The nanobody covered a surface of an mRNA interferase from the Patescibacteria group where aromatic loop residues lay beside strands and helices bearing hydrophobic side chains and arginines. All structures and binding effects described here were computed and would need experimental confirmation.

Target sequence: MKPGDIWIVHIPELGTHEQSGVRPAVIVASVTKTIVTIIPCTSNKAALRFPFTLSITPTEKNGLTSTSIALIFHIRAIDTSLLKKKAGELSKKDFASIKKEARKLIG

Starting nanobody: QVQLQESGGGLVQAGGSLRLSCVASGRISSNDVMVWFRQAPGKERKFVAAIASIMTFYAESVKGRFTISRDNAKNTVHLQMNSLKPEDTAVYYCHSLTAFGENDYWGKGTQVTVSS

Residues were numbered sequentially along each chain, without an antibody numbering scheme. The binder's first two complementarity-determining loops, CDR1 and CDR2, rested on target Phe50, Pro51, Phe52 and Phe73. CDR3 reached across to target Leu14, Arg23, Thr42 and Asn44, while framework aromatics met target Arg49 and Pro51. Each variant was made from and compared with the best design so far, called the reference, initially the starting nanobody.

## Variant 1: positions 55 and 99

Changing binder methionine 55 to arginine and alanine 99 to arginine was predicted to be strongly deleterious. Met55 in CDR2 had only grazed target Phe73, as Ala99 in CDR3 had target Arg23. The variant could not be placed reliably on the target, so its new contacts were unknown.

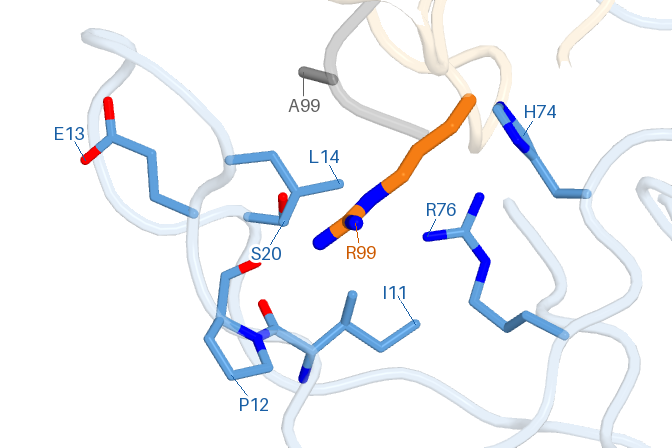
Alanine 99 to arginine, overlaid on the reference pose, with the old side chain gray, the new one orange and target residues including Glu13 and Leu14 blue. These views use one predicted model apiece and draw its polar contacts as dashes; the discussion ignores those that don't recur across predictions.

## Variant 2: position 55

On its own, binder methionine 55 to arginine was also predicted to be strongly deleterious. No dependable binding geometry emerged. A charge near target Phe73 may have been hard to accommodate in this sequence background.

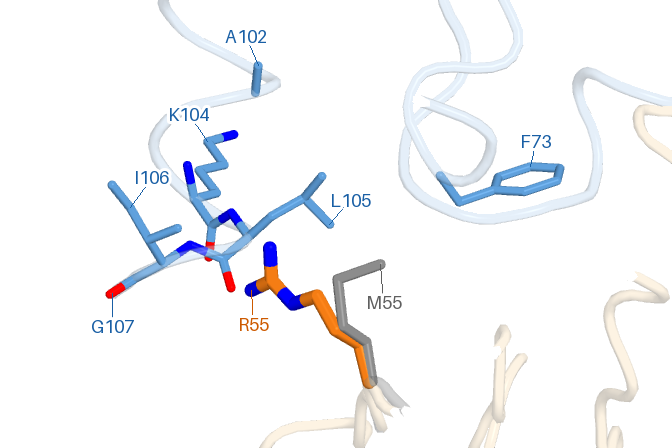
Methionine 55 to arginine, overlaid on the reference pose, with target Phe73, Lys104 and Leu105.

## Variant 3: position 57

The CDR2 substitution phenylalanine 57 to leucine was predicted to be highly deleterious. The ring had rested against target Pro51 and Phe52, both good partners for aromatic packing. Without it the complex became uncertain, suggesting that the starting design relied on this packing.

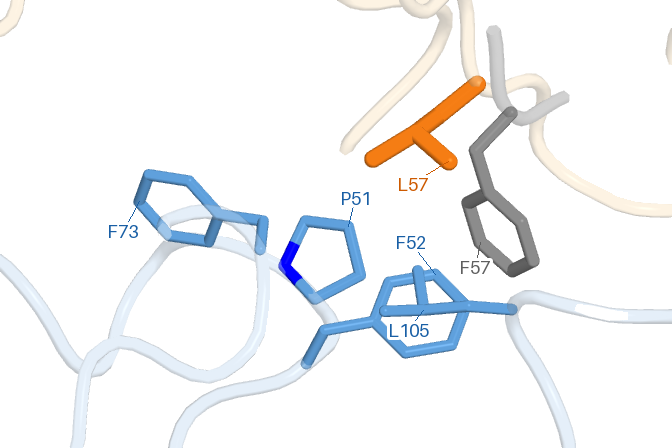
Phenylalanine 57 to leucine, with target Pro51 and Phe52.

## Variant 4: position 99

Binder alanine 99 to arginine alone was predicted to be deleterious, though less severely than the pair in variant 1. The loss of alanine's faint contact with target Arg23 hardly explained this, and the new side chain had no reliable placement.

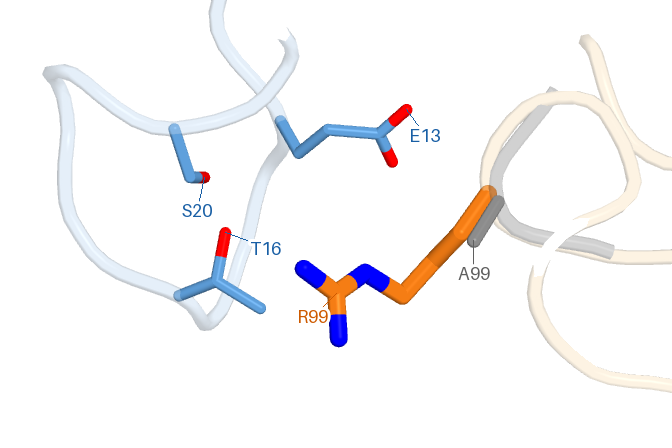
Alanine 99 to arginine, with target Glu13, Thr16 and Ser20.

## Variant 5: positions 99 and 100

In CDR3, alanine 99 to valine with phenylalanine 100 to leucine was predicted to be strongly deleterious. Phe100 had nestled among target Ile11, Leu14, His74 and Arg76, with its backbone hydrogen-bonded to Arg23. Leucine perhaps filled this site poorly, but the structure was uncertain and valine could have contributed.

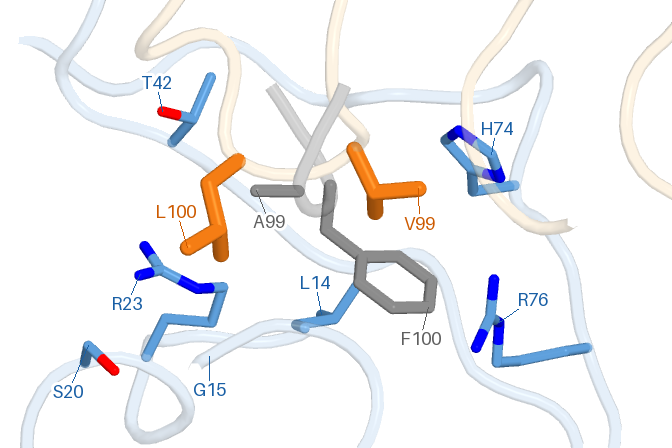
Phenylalanine 100 to leucine and alanine 99 to valine, with target Leu14, Arg23, His74 and Arg76.

## Variant 6: positions 28 and 96

A large deleterious effect was predicted for isoleucine 28 to phenylalanine in CDR1 with serine 96 to phenylalanine in CDR3. Ile28 had made no lasting target contact, and Ser96 had only brushed target Phe50. The bulky rings may have distorted the loops, although no trustworthy structure showed this.

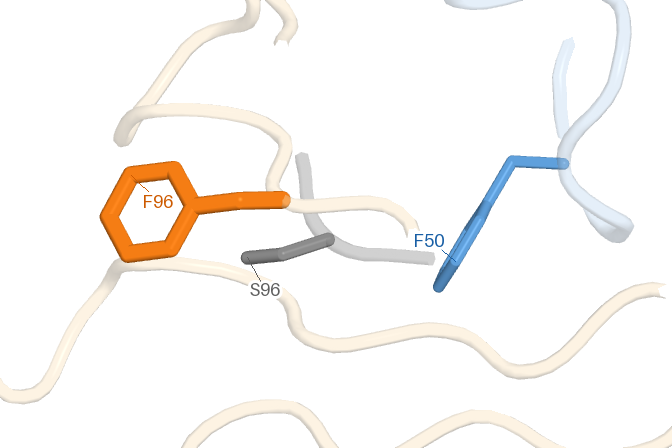
Serine 96 to phenylalanine, with target Phe50.

## Variant 7: position 101

Glycine 101 to leucine in CDR3 was predicted to be severely deleterious. The glycine backbone had hydrogen-bonded to target Thr42 and Asn44. Such a close approach probably left little room for a side chain, and the variant found no convincing fit.

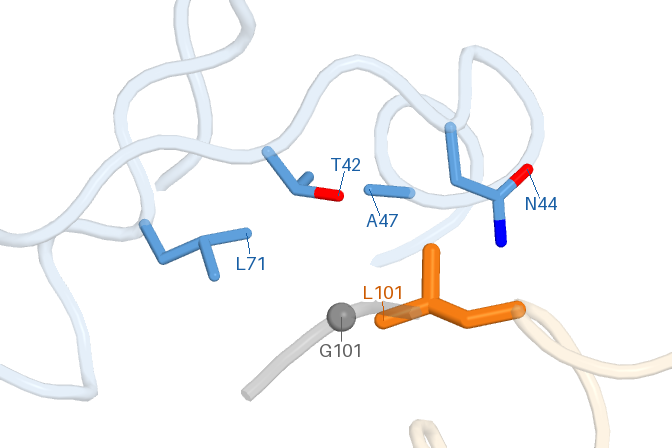
Glycine 101 to leucine, overlaid on the reference pose, with target Thr42 and Asn44.

## Variant 8: positions 53, 55 and 99

Together, binder serine 53 to leucine, methionine 55 to arginine and alanine 99 to arginine were predicted to be beneficial, and all three entered the reference. Marginal contacts gave way to hydrogen bonds, as Arg55 reached the backbone of target Lys104 and Leu105. Arg99 lay against target Leu14 and bonded to its backbone, while its own backbone bonded to target Arg23. Arginine's long, hydrogen-donating side chain suits exposed carbonyl groups.

Only Leu53 in CDR2 distinguished this design from variant 1, so it made the difference when both arginines were present. Yet neither serine nor leucine held a steady target contact there. An indirect effect on loop shape was possible, but the contacts did not explain the reversal.

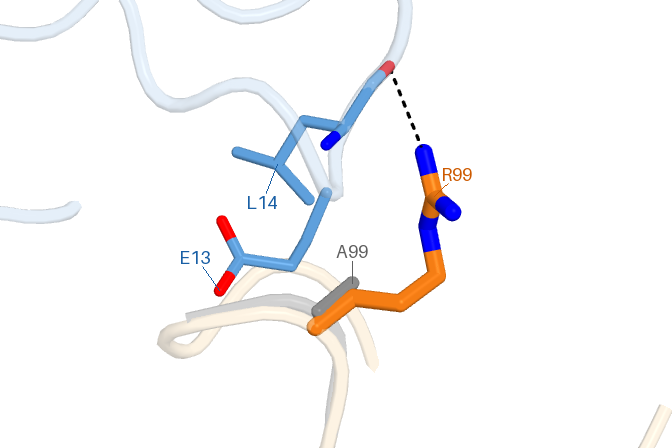
Alanine 99 to arginine, with target Glu13 and Leu14.

## Variant 9: positions 97, 100 and 104

The CDR3 combination of leucine 97 to lysine, phenylalanine 100 to valine and aspartate 104 to leucine was predicted to be strongly deleterious. Leu97 had pressed against target Ala47 and Phe50, while Asp104 had formed a hydrogen bond with target Asn44 and a salt bridge with Arg49. Burying a charge, losing those polar bonds or removing the Phe100 ring could each have accounted for the poorly defined complex.

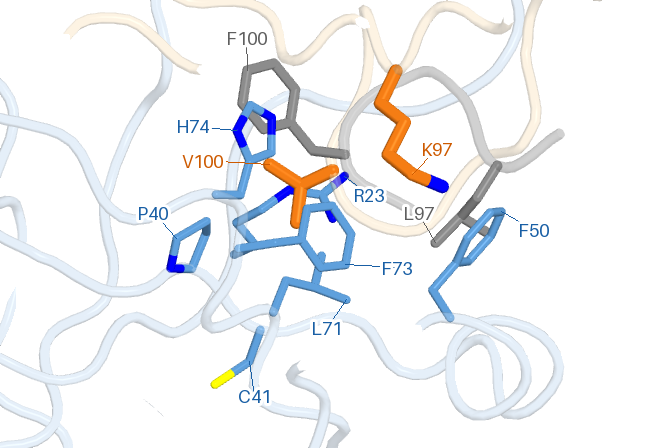
Phenylalanine 100 to valine and leucine 97 to lysine, with target Phe50, Phe73 and His74.

## Variant 10: positions 101 and 104

Pairing binder glycine 101 to aspartate with aspartate 104 to phenylalanine was predicted to be highly deleterious. No reliable arrangement resulted. The first substitution plausibly crowded target Thr42 and Asn44, and the second removed the charge that had complemented target Arg49.

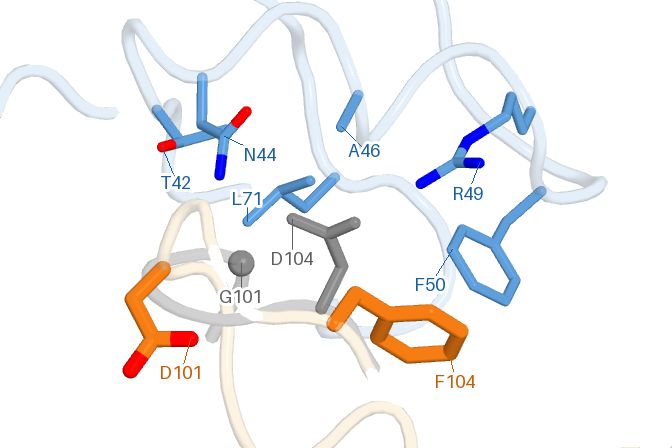
Aspartate 104 to phenylalanine and glycine 101 to aspartate, with target Thr42, Asn44 and Arg49.

## Variant 11: positions 35, 57 and 99

Binder valine 35 to isoleucine, phenylalanine 57 to tyrosine and arginine 99 to leucine were jointly predicted to be strongly deleterious. Val35 in CDR1 had contacted target Phe50, and Phe57 had met target Pro51 and Phe52. Both side chains grew, while Leu99 could not reproduce arginine's hydrogen bond to target Leu14. The uncertain structure left the cause unresolved.

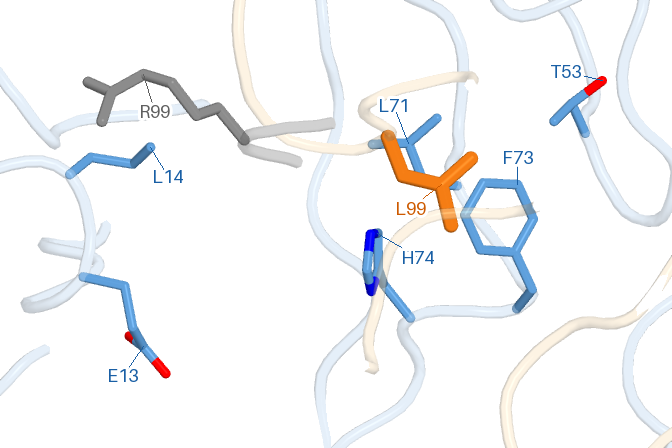
Arginine 99 to leucine, overlaid on the reference pose, with target Glu13, Leu14 and His74.

## Variant 12: position 33

Valine 33 to alanine in CDR1 was predicted to be beneficial and was carried forward. Alanine kept valine's contacts with target Phe50 and Phe73, and binder Ala52 now also met Phe73. The smaller side chain apparently let CDR2 settle closer to the aromatic patch.

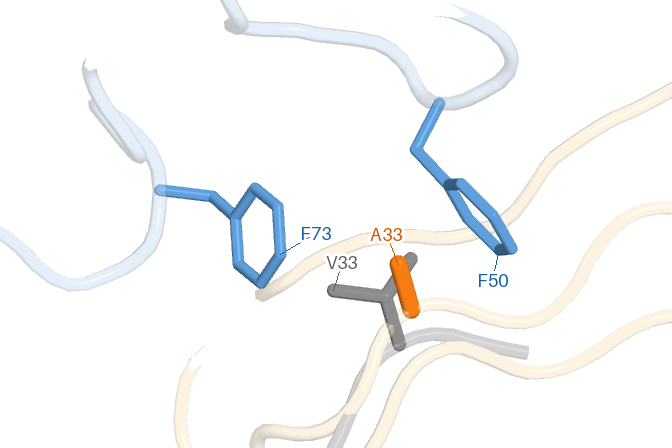
Valine 33 to alanine, with target Phe50 and Phe73.

## Variant 13: positions 57 and 103

Binder phenylalanine 57 to leucine with asparagine 103 to glutamate was predicted to be beneficial, and both joined the reference. Leu57 preserved the packing against target Pro51 and Phe52, while Glu103 in CDR3, like asparagine, only skimmed target Asn44. These similar contacts did not explain the gain. The contrast with variant 3 suggested that leucine's effect depended on Glu103 or on the substitutions adopted in between.

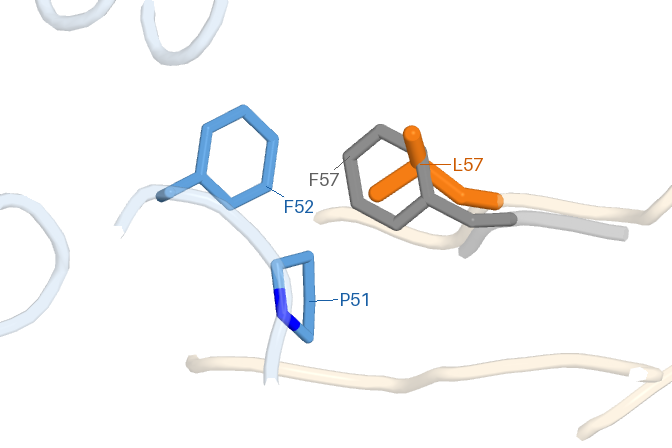
Phenylalanine 57 to leucine, with target Pro51 and Phe52.

## Variant 14: positions 55, 95 and 103

For binder arginine 55 to tyrosine, histidine 95 to serine and glutamate 103 to methionine, the predicted effect was severely deleterious. Arg55 had lain against target Phe52 and Leu105 and bonded to the Lys104 backbone. His95 in CDR3 had hydrogen-bonded to target Arg49 and contacted Phe50. Disrupting either site could have been costly, but the variant could not be positioned with confidence.

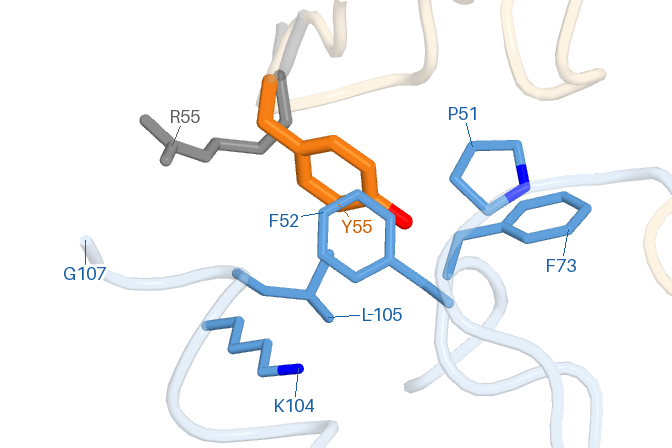
Arginine 55 to tyrosine, overlaid on the reference pose, with target Phe52, Lys104 and Leu105.

## Variant 15: position 102

Glutamate 102 to tyrosine in CDR3 was predicted to be deleterious. Glutamate had lain against target Leu14 and formed a salt bridge with Arg23, whereas tyrosine contacted target Ser20 instead. The new packing seemingly failed to compensate for the lost charge pair.

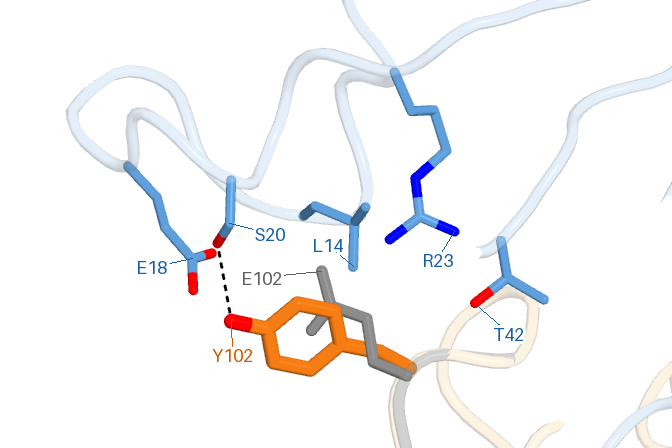
Glutamate 102 to tyrosine, with target Leu14, Ser20 and Arg23.

## Variant 16: positions 96 and 101

Binder serine 96 to threonine with glycine 101 to isoleucine was predicted to be strongly deleterious. Ser96 had scarcely met target Phe50, whereas Gly101 had bonded to target Thr42 and Asn44. As with every replacement of this glycine, the complex was ill defined. Crowding there was the likelier cause, although threonine was not tested alone.

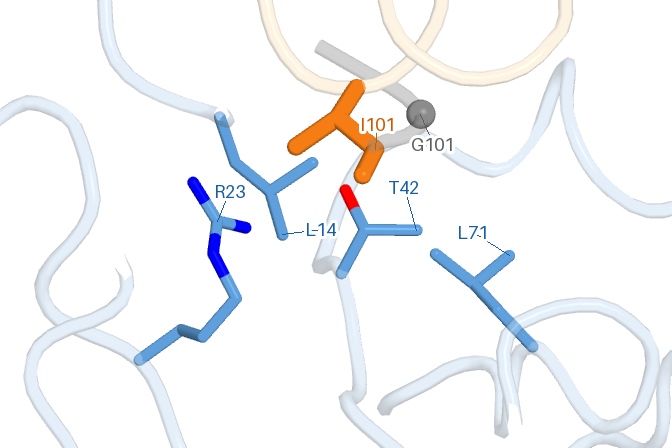
Glycine 101 to isoleucine, with target Leu14, Arg23, Thr42 and Leu71.

## What the predictions favored

Variant 13 was the best design overall, and its substitutions together were predicted to be strongly beneficial relative to the start. It carried valine 33 to alanine, serine 53 to leucine, methionine 55 to arginine, phenylalanine 57 to leucine, alanine 99 to arginine and asparagine 103 to glutamate.

Final nanobody: QVQLQESGGGLVQAGGSLRLSCVASGRISSNDAMVWFRQAPGKERKFVAAIALIRTLYAESVKGRFTISRDNAKNTVHLQMNSLKPEDTAVYYCHSLTRFGEEDYWGKGTQVTVSS

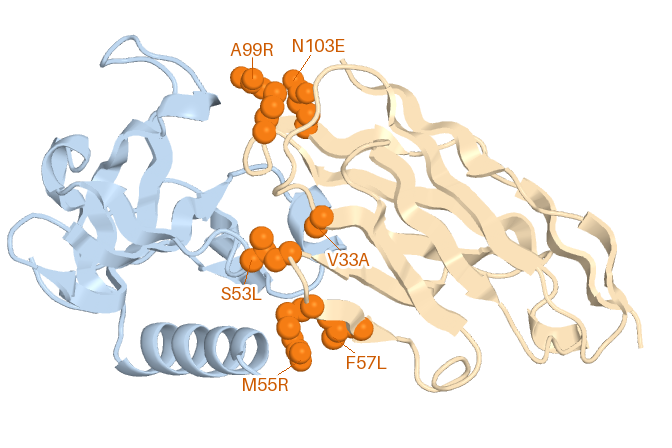
The final complex, with the target pale blue, the binder pale orange and side chains differing from the start as orange spheres.

The predictions favored a CDR3 with an aromatic ring at position 100 against target Ile11, Leu14 and His74, and glycine at 101 for backbone bonding to target Thr42 and Asn44. Acidic residues at binder positions 102 and 104 complemented target Arg23 and Arg49. The evidence was most direct for Gly101 and Glu102, which were each substituted alone.

Over the target's aromatic patch, the preferred binder placed a small residue at 33, hydrophobic side chains at 35, 57 and 97, and histidine at 95. Arginines at binder positions 55 and 99 extended the contacts with target Lys104, Leu105 and Leu14, but were favored only alongside Leu53. The predictions argued against adding those arginines without that leucine, placing a bulky side chain at 101, shrinking the ring at 100 or removing the acids that faced the target's arginines.